Scientist: The target is arsenate reductase from Flavobacteriales, possibly just one domain of it, and the binder is a nanobody.

Target sequence: MVNTVFYIKTCDTSRKIIKDFGLIHGFNLREVKSKQITEGELEELAQMAGSFEALFSRRSRAFTQKNLKGQKLTESQLKALILEEYTFLKRPVVVHNNQIFIGSSSKEKEKLSAALKA

Starting nanobody: QVQLQESGGGLVMTGGSLRLSCAVSGRTSSTYSMAWFRQAPGKEREFVSGMGPSGLLTYSADSVKDRFTISRDKTKNTVYLQMNSLKPEDTAVYYCAALKSAYRRELYKAEEYDYWGQGTQVTVSS

Here is the predicted structure of the unmutated complex.
């Protein structure tokens, strides 16, 4: 996968990370609300992340409204849910030289910053 | 390449319950959207309840959402429609339908579905 940022253009957190880390330059900016993530893209991300669970957001309104809380979800189910509903993908997802960085935690931002300097 | 067979229809009194089954056979990937539709005499086929490819995201028409529940048993390749608190207006032929790889499709529209069963009659008497 080329260097890519998976994000939603209405997500302030994702836009701030793109701006603060200068990801406009040298990255494919992949907006997933307007163009749904493909199964192939998601499979590549999961291989880098080690699981679909690592990519899955339990914070979406769809998760609460569909009463999924408390259910044990298999990897296959998590994959299918992300493909069904884009808000189940954690954001942003940054791919840099086949390394993946997921979300906006301080720890993850530090890892991303260090990777960009190398 | 998918075949659908409904069963479980019949005659039931107002207020009663019935469970419809839809056996799914043929070549299978594990990712079909499934739905139940119904058609009363002289009326158009209407959406009842549906389920996305994961089996976890379900949808129901407002007229039935508190009374009907769609579910799936993956080990038996069977989709169910549990119908409670039945009313005479629920009288119809009930059809099971499937849509291959239907991520972010309009699951309420009958024309979106590729495979259909032959239907099972449900009659609710006063």
């Amino acid at each position: 996968m080329v260097n890519t940022v998976f994000y939603i253009k209405t997500c302030d957190t994702s836009r701030k990370i793109i701006k603060d880390f200068g990801l406009i330059h040298g990255f494919n900016l992949r907006e997933v609300k307007s163009k749904q993530i493909t199964e192939g893209e998601l499979e590549e991300l999961a291989q880098m992340a080690g699981s679909f669970e690592a990519l899955f957001s339990r914070r979406s309104r769809a998760f609460t409204q569909k009463n999924l809380k408390g259910q044990k979800l298999t990897e296959s189910q998590l994959k299918a849910l992300i493909l069904e509903e884009y808000t189940f993908l954690k954001r942003p997802v940054v791919v840099h030289n086949n390394q993946i960085f997921i979300g906006s935690s301080s720890k993850e931002k530090e890892k991303l910053s260090a990777a960009l300097k190398a | 390449q998918v075949q659908l067979q409904e069963s479980g229809g019949g005659l039931v009194m107002t207020g009663g319950s019935l469970r419809l089954s839809c056996a799914v056979s043929g070549r299978t990937s594990s990712t079909y959207s499934m739905a139940w539709f119904r058609q009363a005499p002289g009326k158009e086929r209407e959406f009842v309840s549906g389920m996305g490819p994961s089996g976890l995201l379900t949808y129901s028409a407002d007229s039935v959402k508190d009374r009907f529940t769609i579910s799936r048993d993956k080990t038996k390749n069977t989709v169910y429609l549990q119908m409670n608190s039945l009313k005479p207006e629920d009288t119809a032929v009930y059809y099971c339908a499937a849509l291959k790889s239907a991520y972010r499709r309009e699951l309420y529209k009958a024309e979106e579905y590729d495979y259909w069963g032959q239907g099972t009659q449900v009659t609710v008497s006063s």

Where is the site?

Colleague: It spans helical target residues, including K66, Q77, L81, L83, E84 and F88, and loop residues such as Q36, I37 and E85. Numbering runs sequentially along each chain, without an antibody scheme. All structures and effects of mutations here are computed, not measured.

Scientist: How does G52→L alter the way the nanobody recognises the target?

Colleague: Predicted recognition improves greatly. The starting nanobody has no reliable placement, whereas now L52, in CDR2, rests against target E84. Leucine probably supplies a nonpolar surface, missing in glycine, for the glutamate's carbon stem. This becomes the working design.

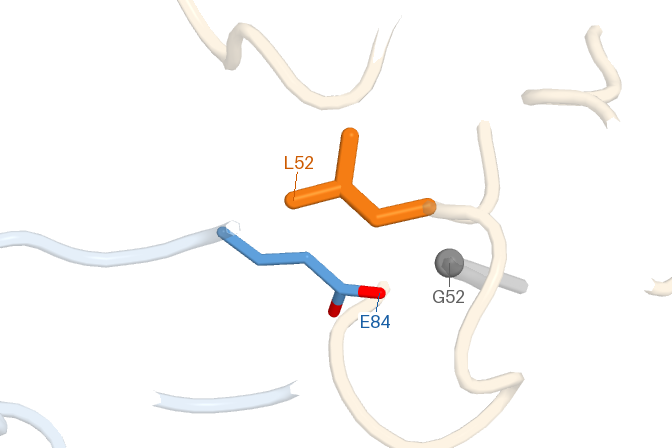
G52→L beside target E84, with the old residue gray, the new one orange and the target blue. Here and below, any dashes link polar atoms that lie close in one sampled model; only those that persist from model to model count as bonds in the text.

Scientist: Suppose T28→S/S29→L/A102→P/A110→P were introduced. What would happen to binding?

Colleague: It is predicted to improve, so all four are kept. In CDR3, A102 lies against target E84, while P102 meets L83 instead, and its ring may stiffen the loop. The other positions make no lasting contact before or after. This step alone cannot assign credit.

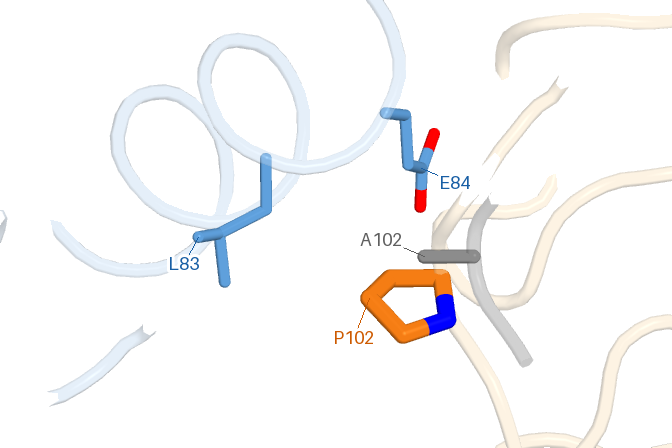
A102→P with target L83 and E84.

Scientist: Briefly: R104→K and binding?

Colleague: Severely impaired, in the prediction. R104 in CDR3 forms a salt bridge with target E85, while lysine holds no contact. Charge alone seems insufficient: arginine's reach and broad, hydrogen-bonding tip probably matter. R104 stays.

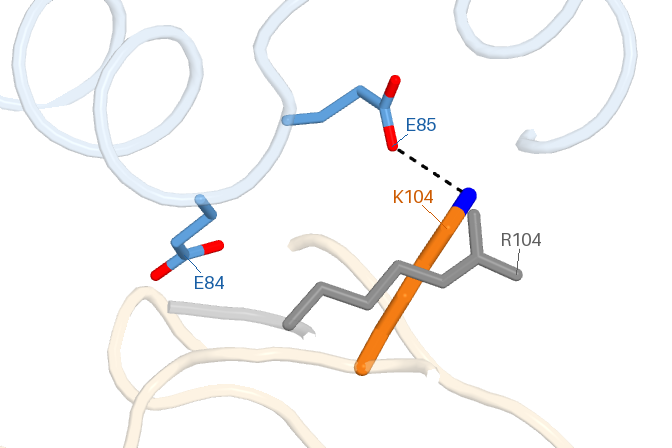
R104→K with target E84 and E85.

Scientist: How does P53→R affect recognition?

Colleague: It is predicted to worsen sharply. P53 in CDR2 sits against target E84, and with arginine the nanobody has no dependable placement. A compact ring that shapes the loop may matter more here than an opposite charge.

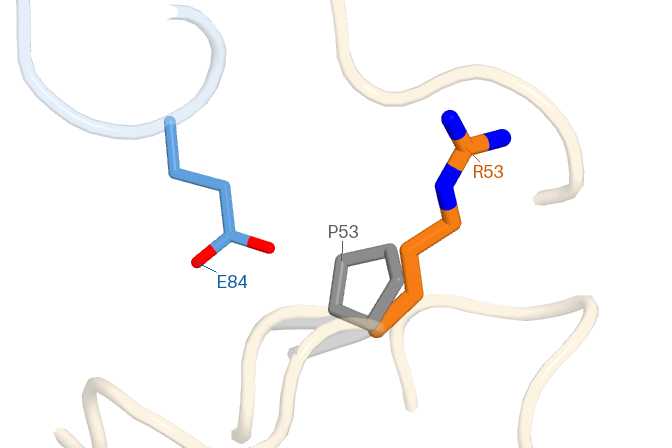
P53→R near target E84, overlaid on the earlier design's pose.

Scientist: Suppose we introduce L56→Q/T58→R/Y59→H/Y103→N?

Colleague: Predicted binding weakens greatly. In the working design, L56 lies against target Q77 and L81, T58 makes a backbone hydrogen bond to K66, and Y59 leans on K66. In CDR3, Y103 touches Q36 and hydrogen-bonds to I37's backbone. The variant has no clear pose, perhaps through lost nonpolar surface, but no single mutation can be blamed.

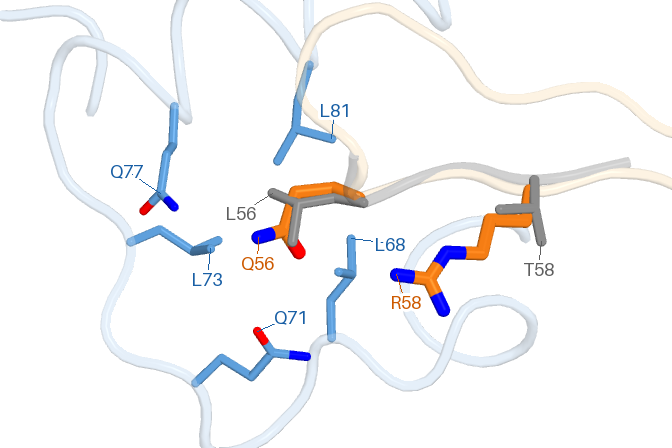
L56→Q/T58→R near target L68, Q77 and L81, overlaid on the earlier design's pose.

Scientist: Briefly: T31→S and binding?

Colleague: It improves predicted binding, and S31 joins the working design. Neither residue at this CDR1 position keeps in touch with the target, so contacts don't explain the gain.

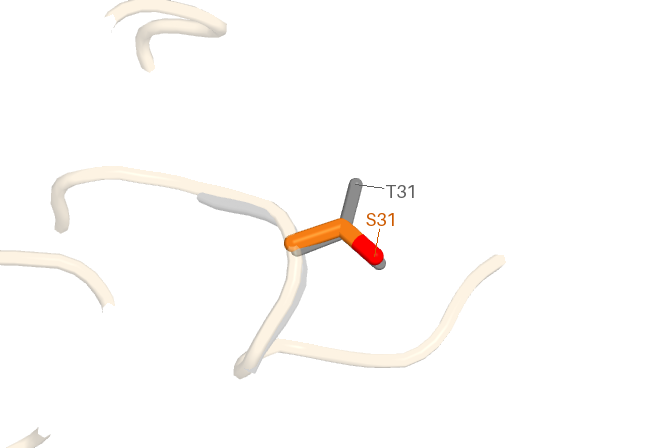
T31→S, with no target residue close enough to draw.

Scientist: How does L56→H alter recognition?

Colleague: Modelled recognition is far worse. Leucine fits against target Q77 and L81, while histidine leaves the pose uncertain. Like the earlier glutamine, it is more polar, which suggests this patch prefers a hydrophobic partner.

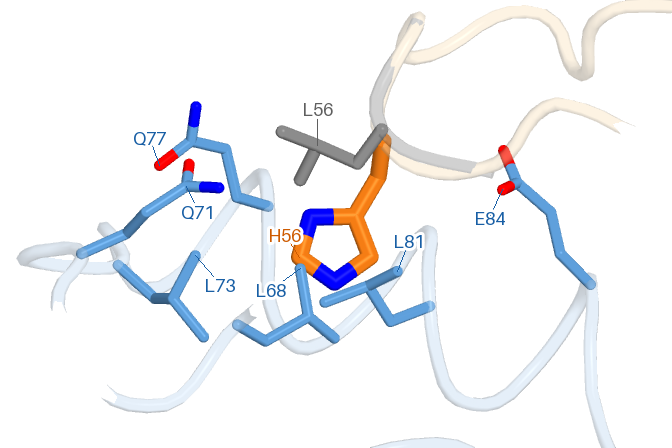
L56→H near target L73, Q77 and L81, overlaid on the earlier design's pose.

Scientist: Suppose P53→R were introduced now, with S31 present?

Colleague: Binding is again expected to weaken greatly. Proline's contact with target E84 gives way to an unresolved placement, so the CDR1 change doesn't make arginine tolerable.

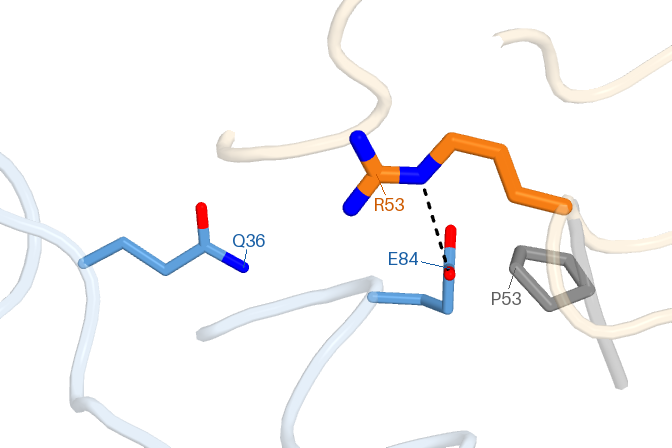
P53→R with target Q36 and E84.

Scientist: Briefly: Y59→R/Y103→V/R104→G/R105→F and binding?

Colleague: Heavily impaired, by prediction. R59 trades tyrosine's contact with target K66 for a salt bridge to E85. But G104 loses arginine's bridge to E85 and its backbone bond with E84. V103 only grazes Q36, giving up L83 and I37, and F105 loses arginine's faint contacts with K33, S34 and Q36.

Elsewhere, binder L57 leaves K66, P102 leaves L83, T58's backbone bond moves from K66 to Q65, and L56 gains L68. The new contacts apparently cannot make up for the weakened CDR3 grip.

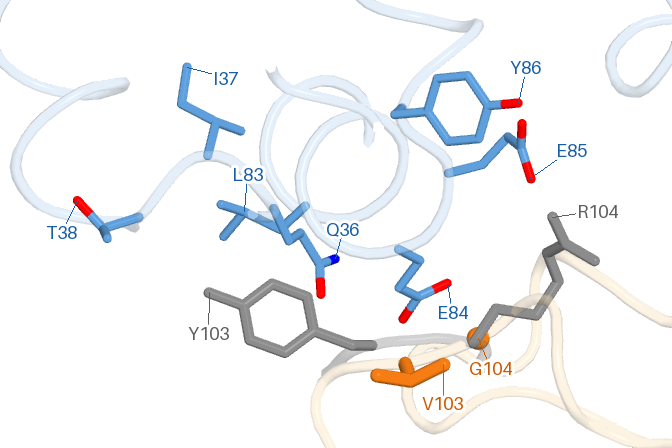
Y103→V/R104→G with target Q36, I37, L83, E84 and E85.

Scientist: What does L52→I/S54→M/L57→K/R105→F do to recognition?

Colleague: It worsens greatly in the prediction, with no trustworthy pose. In the working design, L52 meets target E84, S54 hydrogen-bonds to E84 through both backbone and side chain, and L57 nestles against K66, L81 and F88. R105 only skims the surface. Methionine lacks serine's hydroxyl, and lysine brings charge to a largely nonpolar spot beside K66. Either could contribute.

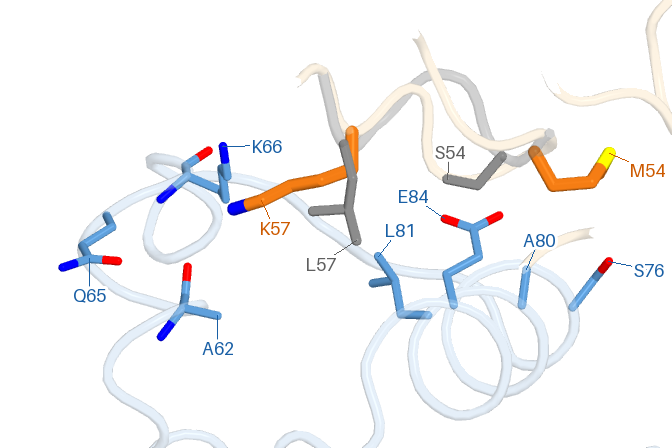
L57→K/S54→M near target K66, L81 and E84, overlaid on the earlier design's pose.

Scientist: Suppose Y103→R went in?

Colleague: Binding is expected to weaken. Arginine still touches target Q36, but loses tyrosine's contact with L83 and hydrogen bond to I37's backbone. Binder P102 also leaves L83, and R104 loses its backbone bond with E84. Tyrosine's ring and hydroxyl seem to position this stretch of CDR3.

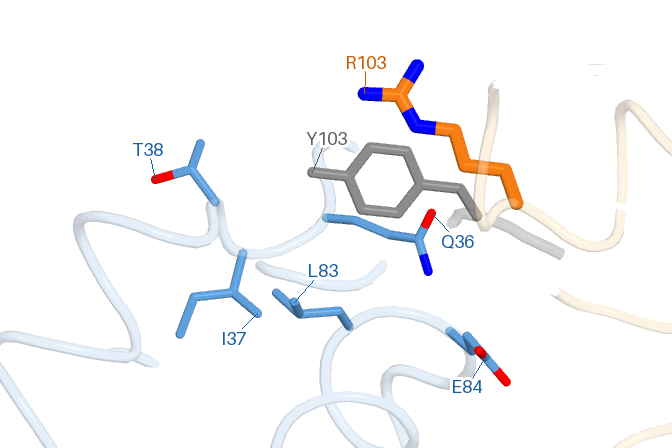
Y103→R with target Q36, I37 and L83.

Scientist: Briefly: L52→F and binding?

Colleague: It impairs predicted binding. Phenylalanine still meets target E84, and binder Y59 gains a hydrogen bond to E85, but P53's contact and R104's backbone bond with E84 disappear. The larger ring may push its neighbours out of place. L52 stays.

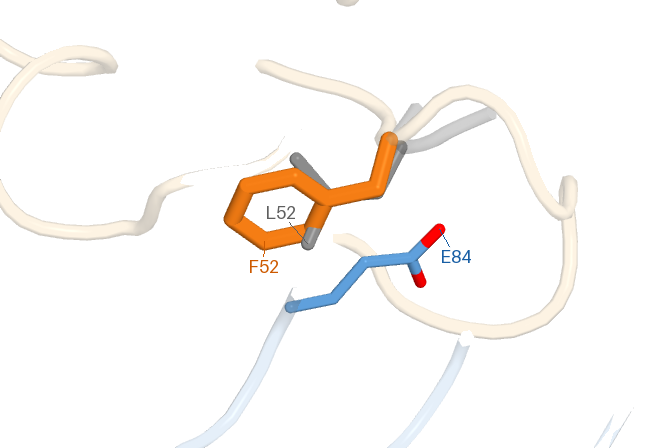
L52→F with target E84.

Scientist: How does R105→N alter recognition?

Colleague: Predicted recognition is about the same. Arginine brushes target K33, S34 and Q36, while asparagine settles against Q36. Binder Y59 gains a hydrogen bond to E85, and P102 loses L83. This CDR3 position looks peripheral, and the working design keeps R105.

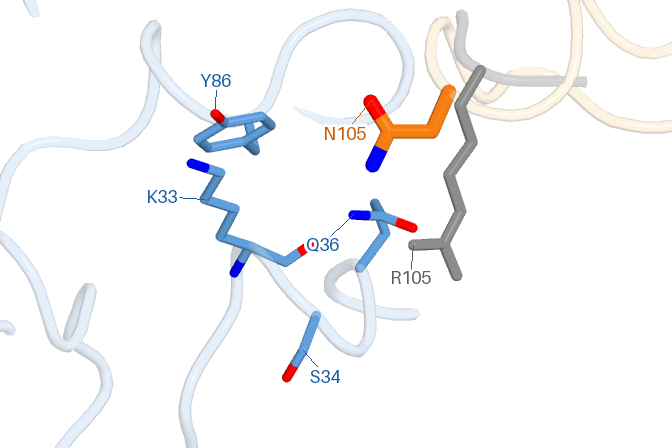
R105→N with target K33, S34, Q36 and Y86.

Scientist: Suppose we revert with P102→A?

Colleague: Predicted binding weakens. Alanine goes back to target E84 in place of L83. Binder Y103 loses L83 and its bond to I37, and R104 loses its backbone bond with E84. This isolates one of the earlier four mutations: proline helps, probably by holding CDR3 in shape.

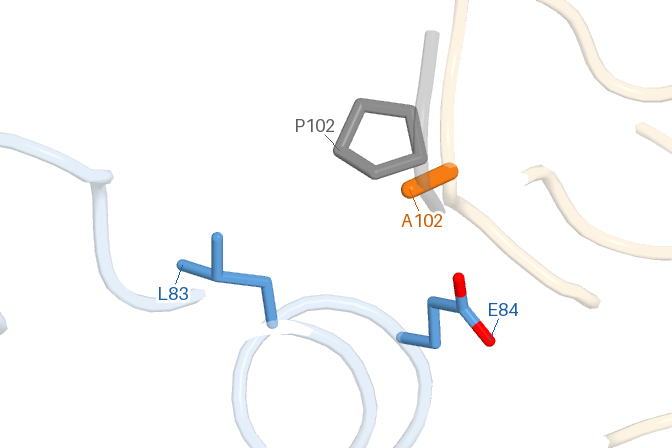
P102→A with target L83 and E84.

Scientist: Briefly: L52→N/L57→K/P102→R/R104→N and binding?

Colleague: The prediction is far worse, with no settled pose. Polar or charged groups replace the nonpolar side chains of L52 at target E84, L57 at K66, L81 and F88, and P102 at L83. Asparagine also cannot make R104's salt bridge to E85. Their separate costs are unknown.

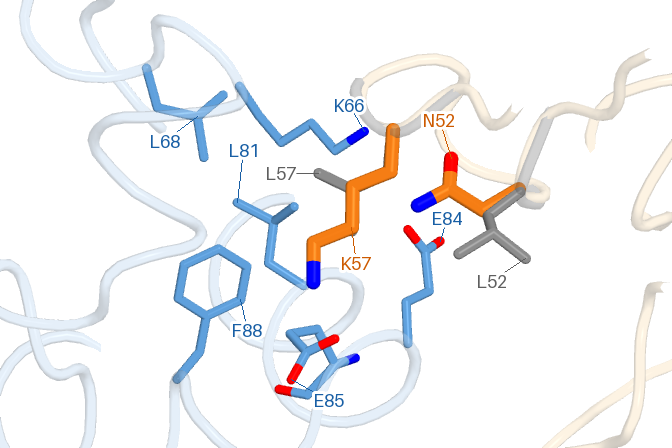
L57→K/L52→N near target K66, L81, E84 and F88, overlaid on the earlier design's pose.

Scientist: How does P53→E change recognition?

Colleague: Modelled recognition deteriorates sharply. Proline's fit against target E84 is replaced by an uncertain placement. Repulsion between glutamates is possible, but arginine fares badly too, so losing proline's compact, rigid shape is the likelier common cause.

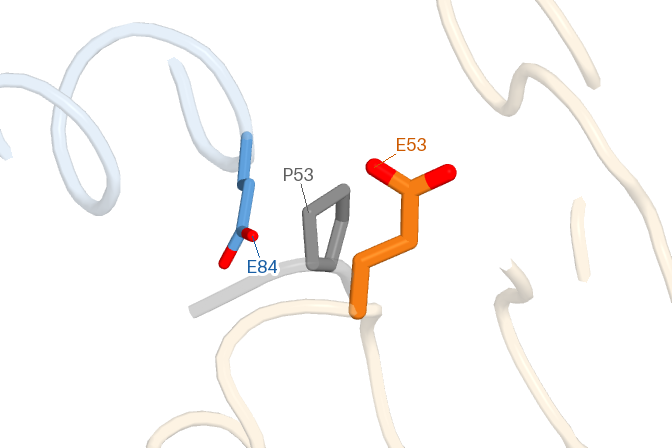
P53→E with target E84.

Scientist: Suppose L52→M/S54→A/L57→I/Y59→R were introduced?

Colleague: Binding is expected to weaken greatly, and no reliable pose emerges. Methionine and isoleucine stay hydrophobic but reshape the surfaces that meet target E84 and K66, L81 and F88. Alanine removes S54's hydroxyl, and arginine replaces Y59's ring with a positive charge near K66. CDR2 seems to need a precise fit, though these effects can't be separated.

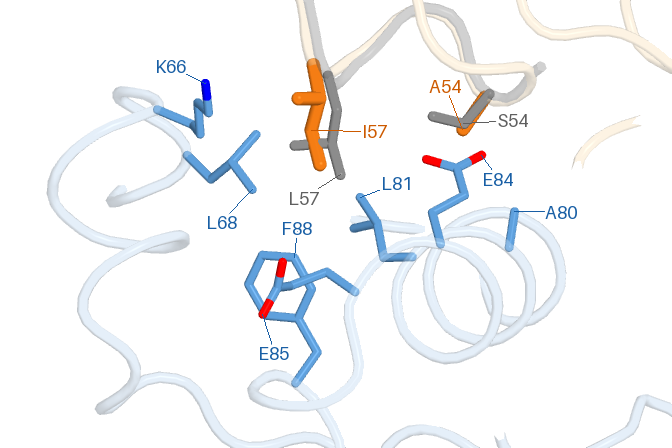
L57→I/S54→A with target K66, L81, E84 and F88.

Scientist: Which design is best overall?

Colleague: The one carrying T28→S/S29→L/T31→S/G52→L/A102→P/A110→P. Its predicted binding is far better than the starting nanobody's, and its modelled interface is confident.

Final nanobody: QVQLQESGGGLVMTGGSLRLSCAVSGRSLSSYSMAWFRQAPGKEREFVSGMLPSGLLTYSADSVKDRFTISRDKTKNTVYLQMNSLKPEDTAVYYCAALKSPYRRELYKPEEYDYWGQGTQVTVSS

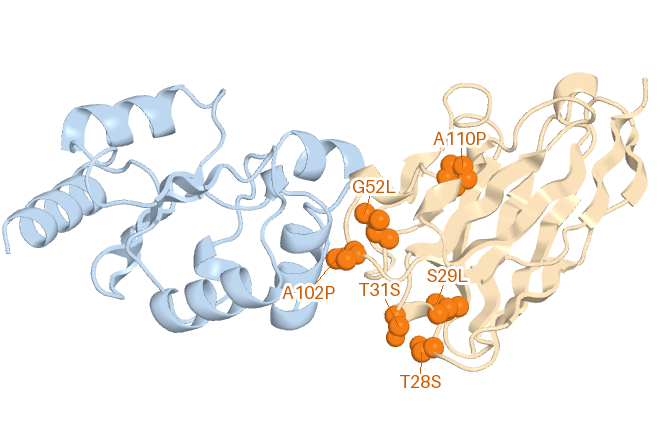
The final complex, with the target pale blue, the nanobody pale orange and side chains that differ from the start as orange spheres.

Scientist: So what does this target want from a binder?

Colleague: The predictions favor CDR2 and CDR3 closing around target E84. In CDR2, that means leucine at 52, proline at 53 and a small hydrogen-bonding serine at 54. Leucines at 56 and 57 cover the patch around target L81, while T58's backbone and Y59's ring engage K66. The evidence for 54, 57, 58 and 59 comes only from contacts and combined mutations.

In CDR3, they favor proline at 102 against target L83, tyrosine at 103 reaching Q36, I37 and L83, and arginine at 104 paired with E85. Position 105 looks more tolerant, and serine is preferred to threonine at 31 for reasons the contacts don't show.

They argue against phenylalanine at 52, either charge at 53, polar residues at 56, alanine at 102, arginine at 103 and even lysine at 104. Adding positive charge near the target's glutamates is no substitute for shape.